# Designing a minibinder against copper amine oxidase

The target is copper amine oxidase.

Target sequence: MKRLQLLAATVGLMSASAMAASGVVYKSPSCGCCDDWVEHMAQAGFELEVKPHDDMASIKQEMGVPAEMQSCHTARINGYVIEGHVPAKEVKKLLATNTGLEGLAVAGMPIGSPGMEYGDRHQPYTVMAFDDAGNTQAFQHYPKP

Starting binder: GKYNFDFEDMKKFFDEHGEELLEEMLETGSPDAFENFMKHPKVKKFFSKYPKATKEDKYMFYYLFMKYFKKR

In silico complex, binder last:
């Protein structure tokens, strides 16, 4: 008896349709530190509204940004918290996975991060992930090979 | 925007100290880039003149520092 096989295992990977990822960026009214980052995100297909806010410390506390990971601006994008100059590629990776994470952060404003470019010179930095309990872990080291 | 520090004093500070500060920062790693910048004795001395400067004013000062040396 010959075994007729039917290999119809076409797993149609649902490509993430490029649903417009959208969000809000909070910043101090007197600060323009996020402008180049917002442009970086727009070029990657994100639609971000910038909202000046007088009390950034309250925003960061309310959104659960760990104290050691704070930067100049705080965004919420498709329900995730994005703190500071996080590369768009890492935000896309976060959105494409169901990890239970609260968000991503790049502490401070490292030279060479998106919006902090200085020619070809750069500092090493790490995109950190955090959860709603404040636990943190490395998400992606920069520079990448 | 308006900042709680004098813009001309900032530019003078960048002219006098900025390249040294930039080179020192490029030699240090993240994640503490902003904090390391703010802890530098010369930066602390600059802000001792501006007790009303908020953390957000200091983020903007750091951002302007980077833009000041970005290129020509």
């Amino acid at each position: 008896m010959k075994r007729l096989q039917l290999l119809a295992a076409t797993v149609g990977l649902m490509s993430a349709s490029a649903m417009a990822a959208s969000g809000v960026v909070y910043k101090s009214p007197s600060c323009g530190c996020c402008d180049d980052w917002v442009e970086h995100m727009a070029q990657a297909g994100f639609e971000l509204e910038v909202k000046p806010h007088d009390d950034m410390a309250s925003i960061k506390q309310e959104m659960g940004v760990p104290a050691e990971m704070q930067s100049c601006h705080t965004a919420r994008i498709n329900g995730y918290v994005i703190e500071g100059h996080v590369p768009a590629k890492e935000v896309k990776k976060l959105l494409a996975t169901n990890t239970g994470l609260e968000g991503l952060a790049v502490a401070g404003m490292p030279i060479g991060s998106p919006g902090m470019e200085y020619g070809d010179r750069h500092q090493p930095y790490t995109v950190m992930a955090f959860d709603d309990a404040g636990n943190t872990q490395a998400f992606q080291h920069y520079p990448k090979p | 925007g308006k900042y709680n520090f004098d813009f001309e004093d900032m530019k003078k500070f960048f002219d006098e100290h900025g390249e040294e500060l930039l080179e020192e920062m490029l030699e240090t790693g993240s994640p503490d880039a902003f904090e390391n910048f703010m802890k530098h004795p010369k930066v602390k001395k600059f802000f001792s003149k501006y007790p009303k400067a908020t953390k957000e004013d200091k983020y903007m000062f750091y951002y302007l520092f980077m833009k000041y040396f970005k290129k020509r």

Every structure and every shift in binding described here is a prediction, not a measurement.

## Candidate 1: L22A

L22A, when placed in the starting design, shifts predicted binding unfavorably. Leu22, in the binder's first helix, rests against Tyr118 in a target loop. The alanine variant cannot be placed reliably on the target, so its contacts are unknown, but a methyl group is probably too short to cover that ring as leucine does. The starting design remains the baseline.

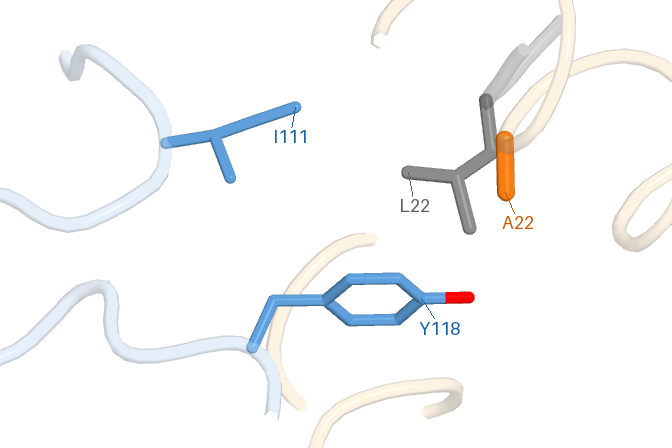
L22A near target Ile111 and Tyr118, with the old side chain in gray, the new one in orange and target residues in blue. Only one of the repeated predictions is pictured each time, with dashes for its possible hydrogen bonds; the discussion ignores those that don't recur across predictions.

## Candidate 2: M66Y

The M66Y mutant is expected to bind far more avidly than the baseline. Met66, in the binder's fourth helix, lies against target Ile111, Met116 and Tyr118. Tyrosine gives up Ile111 but stretches along Met116, Glu117 and Tyr118 and hydrogen-bonds to the Glu117 backbone.

Nearby, binder Tyr62 loses contact with target Met116, and binder Phe69 stops leaning on target Tyr118. A broad, rigid ring with a polar tip apparently suits this loop well enough to outweigh those losses. M66Y enters the baseline.

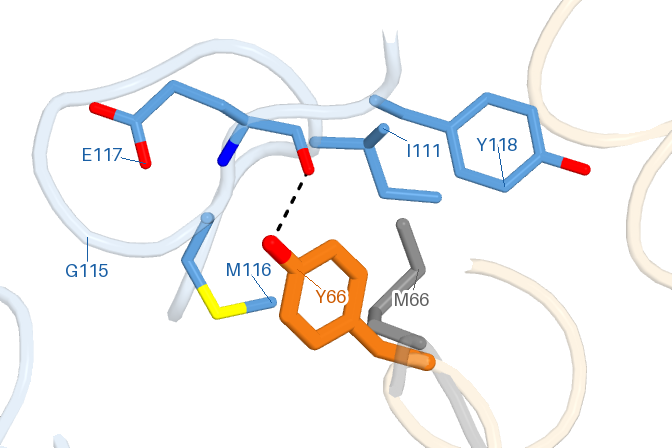
M66Y beside target Ile111, Met116, Glu117 and Tyr118.

## Candidate 3: M25I/D32L

The binder is modified through M25I/D32L, and its computed affinity falls. In the first helix, Ile25 keeps methionine's backbone hydrogen bond to target Gln123 and adds contact with target Ile111. Binder position 32, in a loop, has no lasting partner on the target as either aspartate or leucine. The contacts do not explain the decline, and neither mutation is kept.

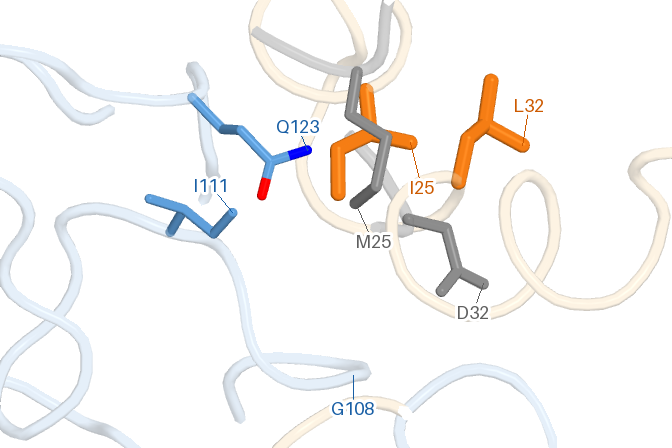
M25I/D32L with target Gly108, Ile111 and Gln123.

## Candidate 4: A33K/Y62M

Per the model, A33K/Y62M lowers affinity sharply. Tyr62, in the binder's fourth helix, sits against target Met109 and hydrogen-bonds to its backbone; methionine preserves the contact but lacks the hydroxyl for that bond. In the second helix, replacing Ala33 with lysine trades contact with target Pro110 for Ala107. The missing bond and the long, charged side chain are both plausible costs, and this pairing cannot separate them. The baseline is unchanged.

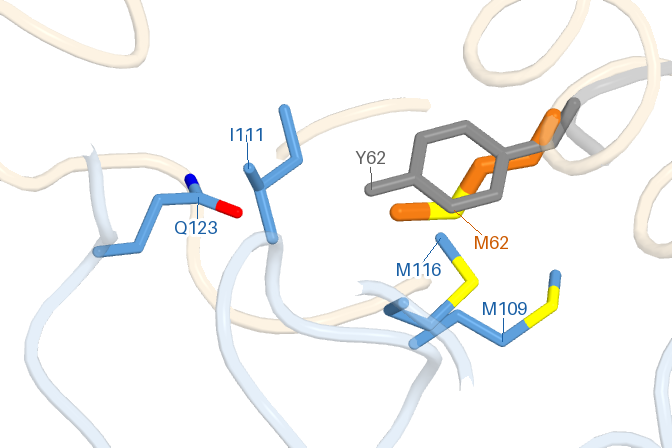
Y62M with target Met109, Ile111, Met116 and Gln123.

## Candidate 5: E56Q/F69E

Placed in the baseline, E56Q/F69E shifts modelled binding favorably. Both positions belong to the binder's fourth helix. Gln56 meets target Ser28 and Met56 just as glutamate does, only without the charge. Glu69 loses the backbone hydrogen bond that Phe69 makes to target Tyr118 and only grazes that residue.

Elsewhere, binder Lys70 gains a hydrogen bond to the backbone of target Glu117, while binder Lys55 loses one to target Gln70. The Lys70 bond may help, but neither mutation can be credited alone. Both are carried forward alongside M66Y.

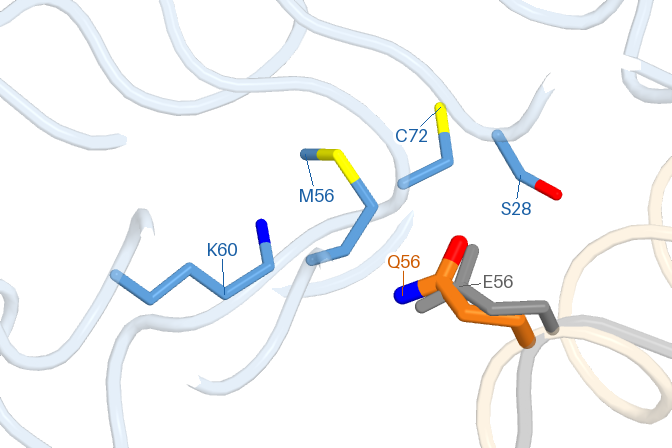
E56Q among target Ser28, Met56, Lys60 and Cys72.

## Candidate 6: K2L/Y66L

The K2L/Y66L mutant is predicted to bind much less avidly than the baseline. Binder Leu66 reverts to the original methionine's partners, target Ile111, Met116 and Tyr118, and forfeits both the contact and the hydrogen bond with Glu117. Near the binder's N terminus, Leu2 only brushes target Ser30, where lysine makes fuller contact.

New contacts from binder Phe34 to target Gly108 and from binder Tyr62 to target Met116 do not compensate. Given what M66Y does alone, losing the tyrosine is the likelier cause, though K2L may contribute. Both mutations are dropped.

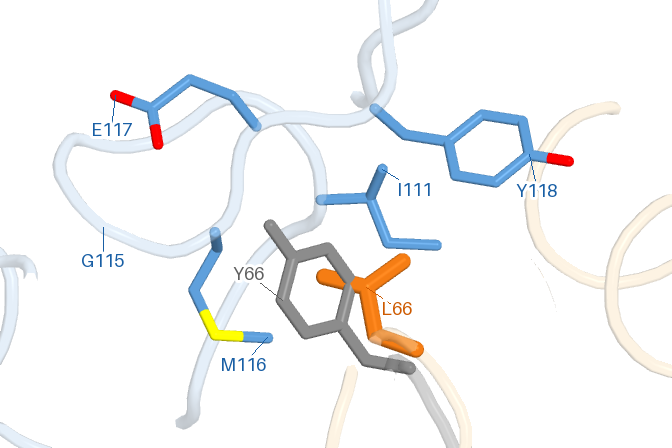
Y66L beside target Ile111, Met116, Glu117 and Tyr118.

## Candidate 7: L26R/A33M

With L26R/A33M, the binder's predicted affinity falls steeply. Leu26, in the first helix, nestles against target Ile111, Arg121 and His122, while binder Ala33 lies just within reach of target Pro110 and Gln123. The variant's placement is too uncertain to read new contacts from. An arginine could be repelled by Arg121 and would be a poor partner for Ile111, and methionine may be too bulky at position 33. The baseline stands.

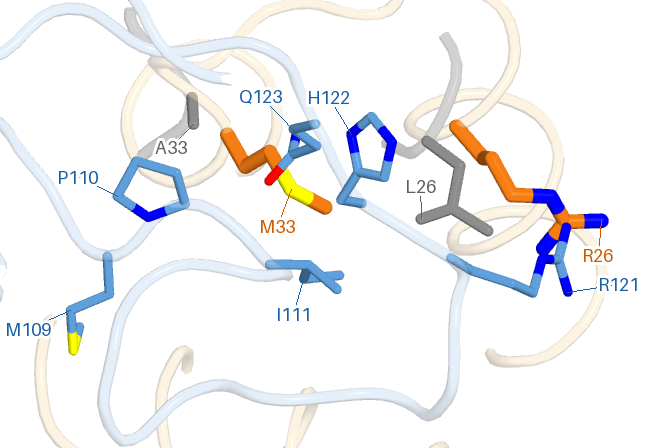
L26R/A33M laid onto the earlier design's pose, with target Pro110, Ile111, Arg121, His122 and Gln123.

## Candidate 8: P31A/E69D

According to the model, P31A/E69D probably lowers affinity. Both binder positions are peripheral: loop residue 31 skims target Ala107 as proline and Pro124 as alanine, and either acid at position 69 hardly reaches target Tyr118. Such faint contacts offer no explanation. Removing proline might loosen the loop, and aspartate is less comfortable in a helix than glutamate, so the cost could lie within the binder itself. Neither mutation is retained.

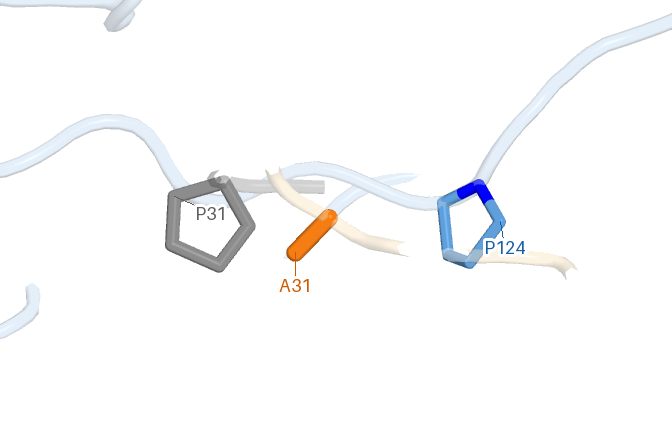
P31A near target Pro124, with the old binder laid onto the new pose.

## Candidate 9: Y62I

Y62I, introduced into the baseline, moves computed binding in an unfavorable direction. Isoleucine still touches target Met109 but cannot hydrogen-bond to its backbone, and binder Gln56 also slips off target Ser28. Methionine loses the same bond in candidate 4, and here the change at position 62 is isolated. The inference is that hydrophobic contact alone is insufficient, and that tyrosine's reach and hydroxyl matter. Tyr62 stays.

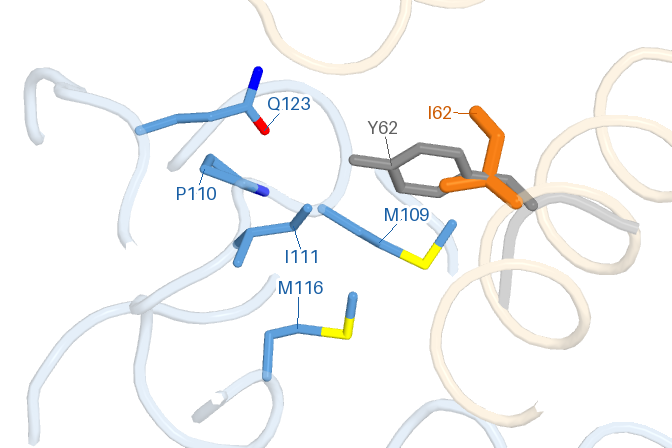
Y62I with target Met109, Pro110, Ile111 and Met116.

## Candidate 10: M60E/Y66F

The M60E/Y66F mutant is expected to bind about as well as the baseline. In the binder's fourth helix, Glu60 keeps methionine's contact with target Cys31 and adds a hydrogen bond to the backbone of target Gly32. Binder Phe66 still covers target Met116, Glu117 and Tyr118 and picks up Ile111, but loses the bond to Glu117.

A gain at one site may cancel a loss at the other, or the ring may supply most of what tyrosine offers. With no clear advantage, the pair is not adopted.

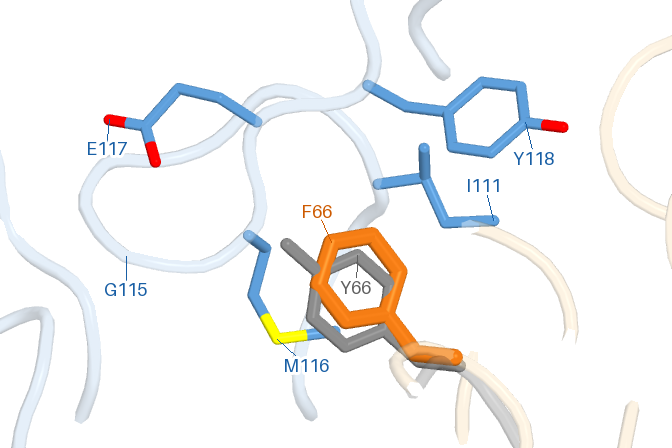
Y66F beside target Ile111, Met116, Glu117 and Tyr118.

## Candidate 11: L26N/T28H

The binder is altered through L26N/T28H, and its modelled affinity drops a long way. In the baseline, loop residue Thr28 only glances off target Gln123 and Pro124, whereas Leu26 is seated against target Ile111, Arg121 and His122. No dependable arrangement emerges for the mutant complex. As in candidate 7, a polar residue replaces Leu26, which suggests that its hydrophobic surface is needed, although an accompanying mutation clouds each case. The baseline is kept.

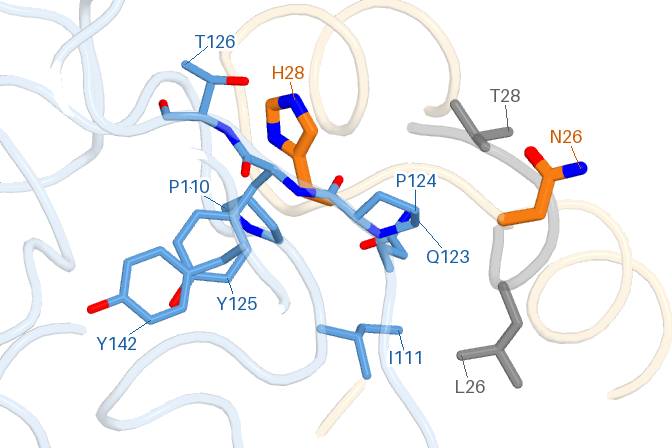
L26N/T28H laid onto the earlier design's pose, with target Pro110, Ile111, Gln123 and Pro124.

## Candidate 12: Y66F/K67D

Per the model, Y66F/K67D greatly reduces affinity. Binder Phe66 makes the same contacts as in candidate 10, again without the bond to target Glu117. Its neighbor Lys67 lightly touches target Asp36, while Asp67 finds no stable partner.

Farther away, binder Tyr3 and Tyr59 lose their hydrogen bonds to the backbones of target Ser30 and Ser71, respectively, and binder Gln56 exchanges packing against target Ser28 for a hydrogen bond. Since Y66F is tolerated alongside M60E, repulsion between Asp67 and target Asp36 is a reasonable suspect, though Glu60 may have masked a cost of phenylalanine. Both mutations are discarded.

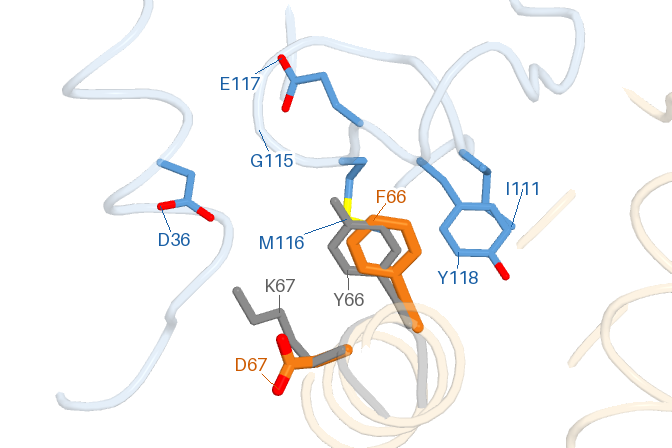
Y66F/K67D with target Asp36, Ile111, Met116, Glu117 and Tyr118.

## Candidate 13: D32N/M60Q

D32N/M60Q, when added to the baseline, shifts predicted binding favorably. Binder Gln60 stays against target Cys31 and, like glutamate earlier, forms a hydrogen bond to the target's Gly32 backbone that methionine lacks. In the binder's loop, Asn32 settles against target Ala107, where aspartate has no persistent contact. Nearby, binder Phe34 now meets target Gly108 and forms a main-chain hydrogen bond with it.

A neutral amide may let the loop approach more closely while remaining polar, unlike the leucine of candidate 3. The two mutations' shares are unresolved, and both join the baseline.

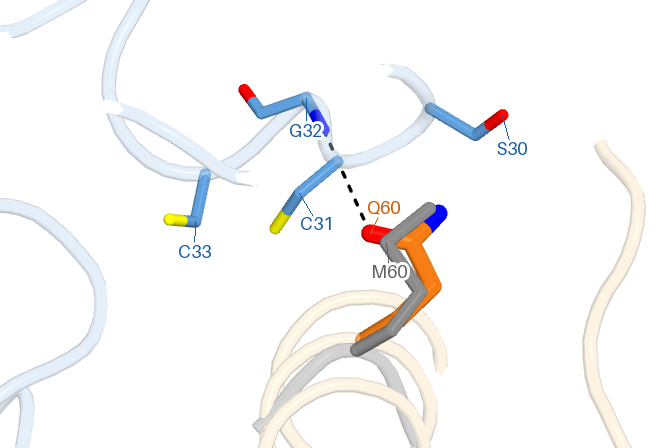
M60Q beside target Ser30, Cys31, Gly32 and Cys33.

## Candidate 14: Y63R

The Y63R mutant is predicted to bind far less avidly than the baseline. Tyr63, in the binder's fourth helix, spans target Gly32, Cys33 and Met116. Arginine abandons these for a salt bridge with target Asp36, and the main-chain bond between binder Phe34 and target Gly108 disappears too. The ion pair apparently cannot replace a ring that fits between separate stretches of the target chain. Tyr63 is retained.

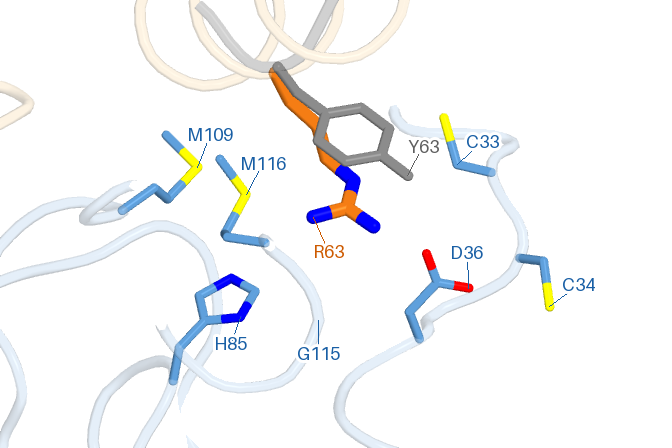
Y63R with target Cys33, Asp36, Met109 and Met116.

## Candidate 15: K2Q

With K2Q, the binder's computed affinity holds about steady. Lys2, in the N-terminal loop, has only a fleeting contact with target Ser30 in this baseline, and glutamine makes none that lasts. The lysine seems to contribute little, which supports reading candidate 6 mainly as an effect of Y66L. The mutation is not taken up.

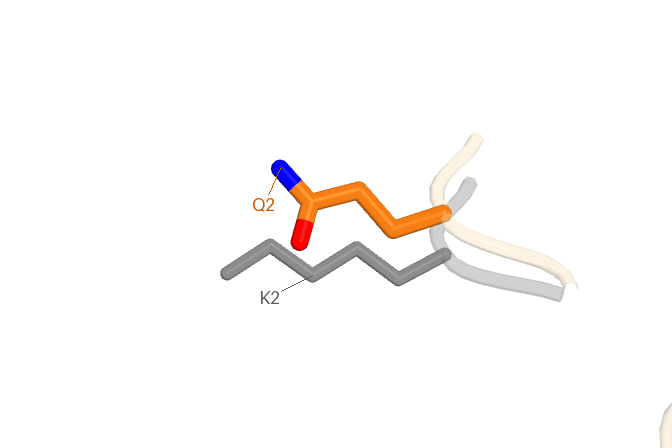
K2Q, with no target residue close enough to be drawn.

## Candidate 16: Q60M/K70A

The model indicates that Q60M/K70A probably lowers affinity. Returning binder position 60 to methionine keeps contact with target Cys31 but removes the bond to target Gly32. Farther along the same helix, Lys70 lies against target Tyr118 and hydrogen-bonds to the Glu117 backbone; alanine loses that bond and scarcely reaches the ring.

In exchange, target Asp36 gains a hydrogen bond from binder Tyr63 and a salt bridge from binder Lys67, and binder Tyr66 reaches target Ile111. These gains seem not to cover the losses, and either mutation could be responsible. Neither is carried forward.

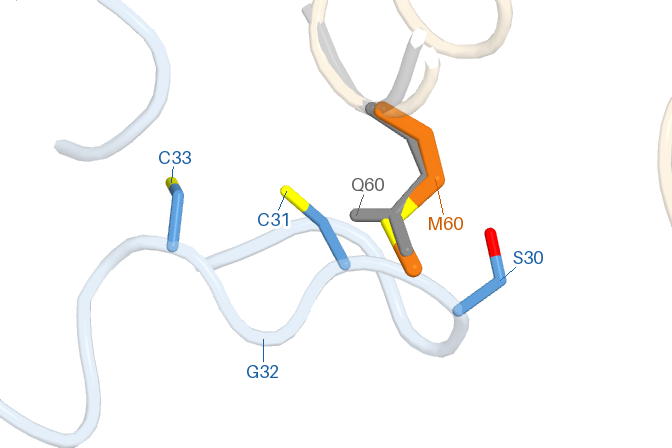
Q60M beside target Ser30, Cys31, Gly32 and Cys33.

## The resulting design

The best design is candidate 13, which carries D32N/E56Q/M60Q/M66Y/F69E relative to the start. It is predicted to bind far better than the starting binder, and its interface is modelled with confidence.

Final binder: GKYNFDFEDMKKFFDEHGEELLEEMLETGSPNAFENFMKHPKVKKFFSKYPKATKQDKYQFYYLFYKYEKKR

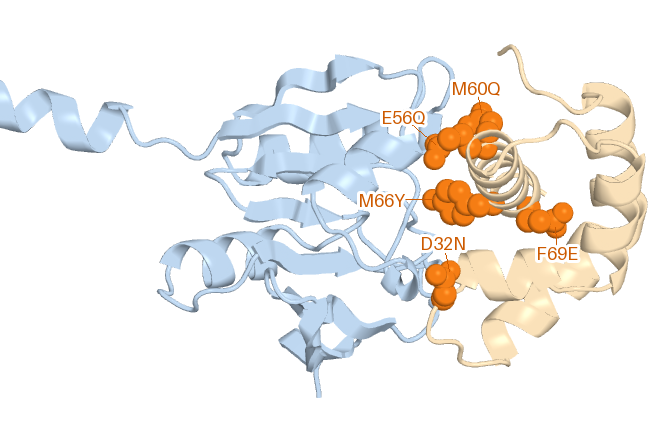
The whole final complex, with the target in pale blue, the binder in pale orange and side chains that differ from the start as orange spheres.

## What this target wants from a binder

The predictions favor a row of tyrosines on the binder's fourth helix. Tyr59, Tyr62 and Tyr66 combine packing with hydrogen bonds to the backbones of target Ser71, Met109 and Glu117, respectively, while Tyr63 covers target Gly32, Cys33 and Met116. Single mutations support tyrosine at 62, 63 and 66; the case for Tyr59 rests on contacts alone, as does that for binder Tyr3 at target Ser30. On the first helix, they favor leucine at 22, against target Tyr118, and probably at 26, against target Ile111, Arg121 and His122.

Around this core, paired mutations point to neutral amides at binder positions 32, 56 and 60, facing target Ala107, Ser28 and Gly32, and to lysine at 70 beside target Glu117 and Tyr118. Binder position 69 accommodates glutamate, and position 2 accepts lysine or glutamine.

The predictions disfavor aliphatic replacements for binder Tyr62 or Tyr66, trimming Leu22 to alanine, and trading the Tyr63 ring for a salt bridge. Less certainly, they argue against polar residues at 26, long side chains at 33 and an acid at 67 near target Asp36.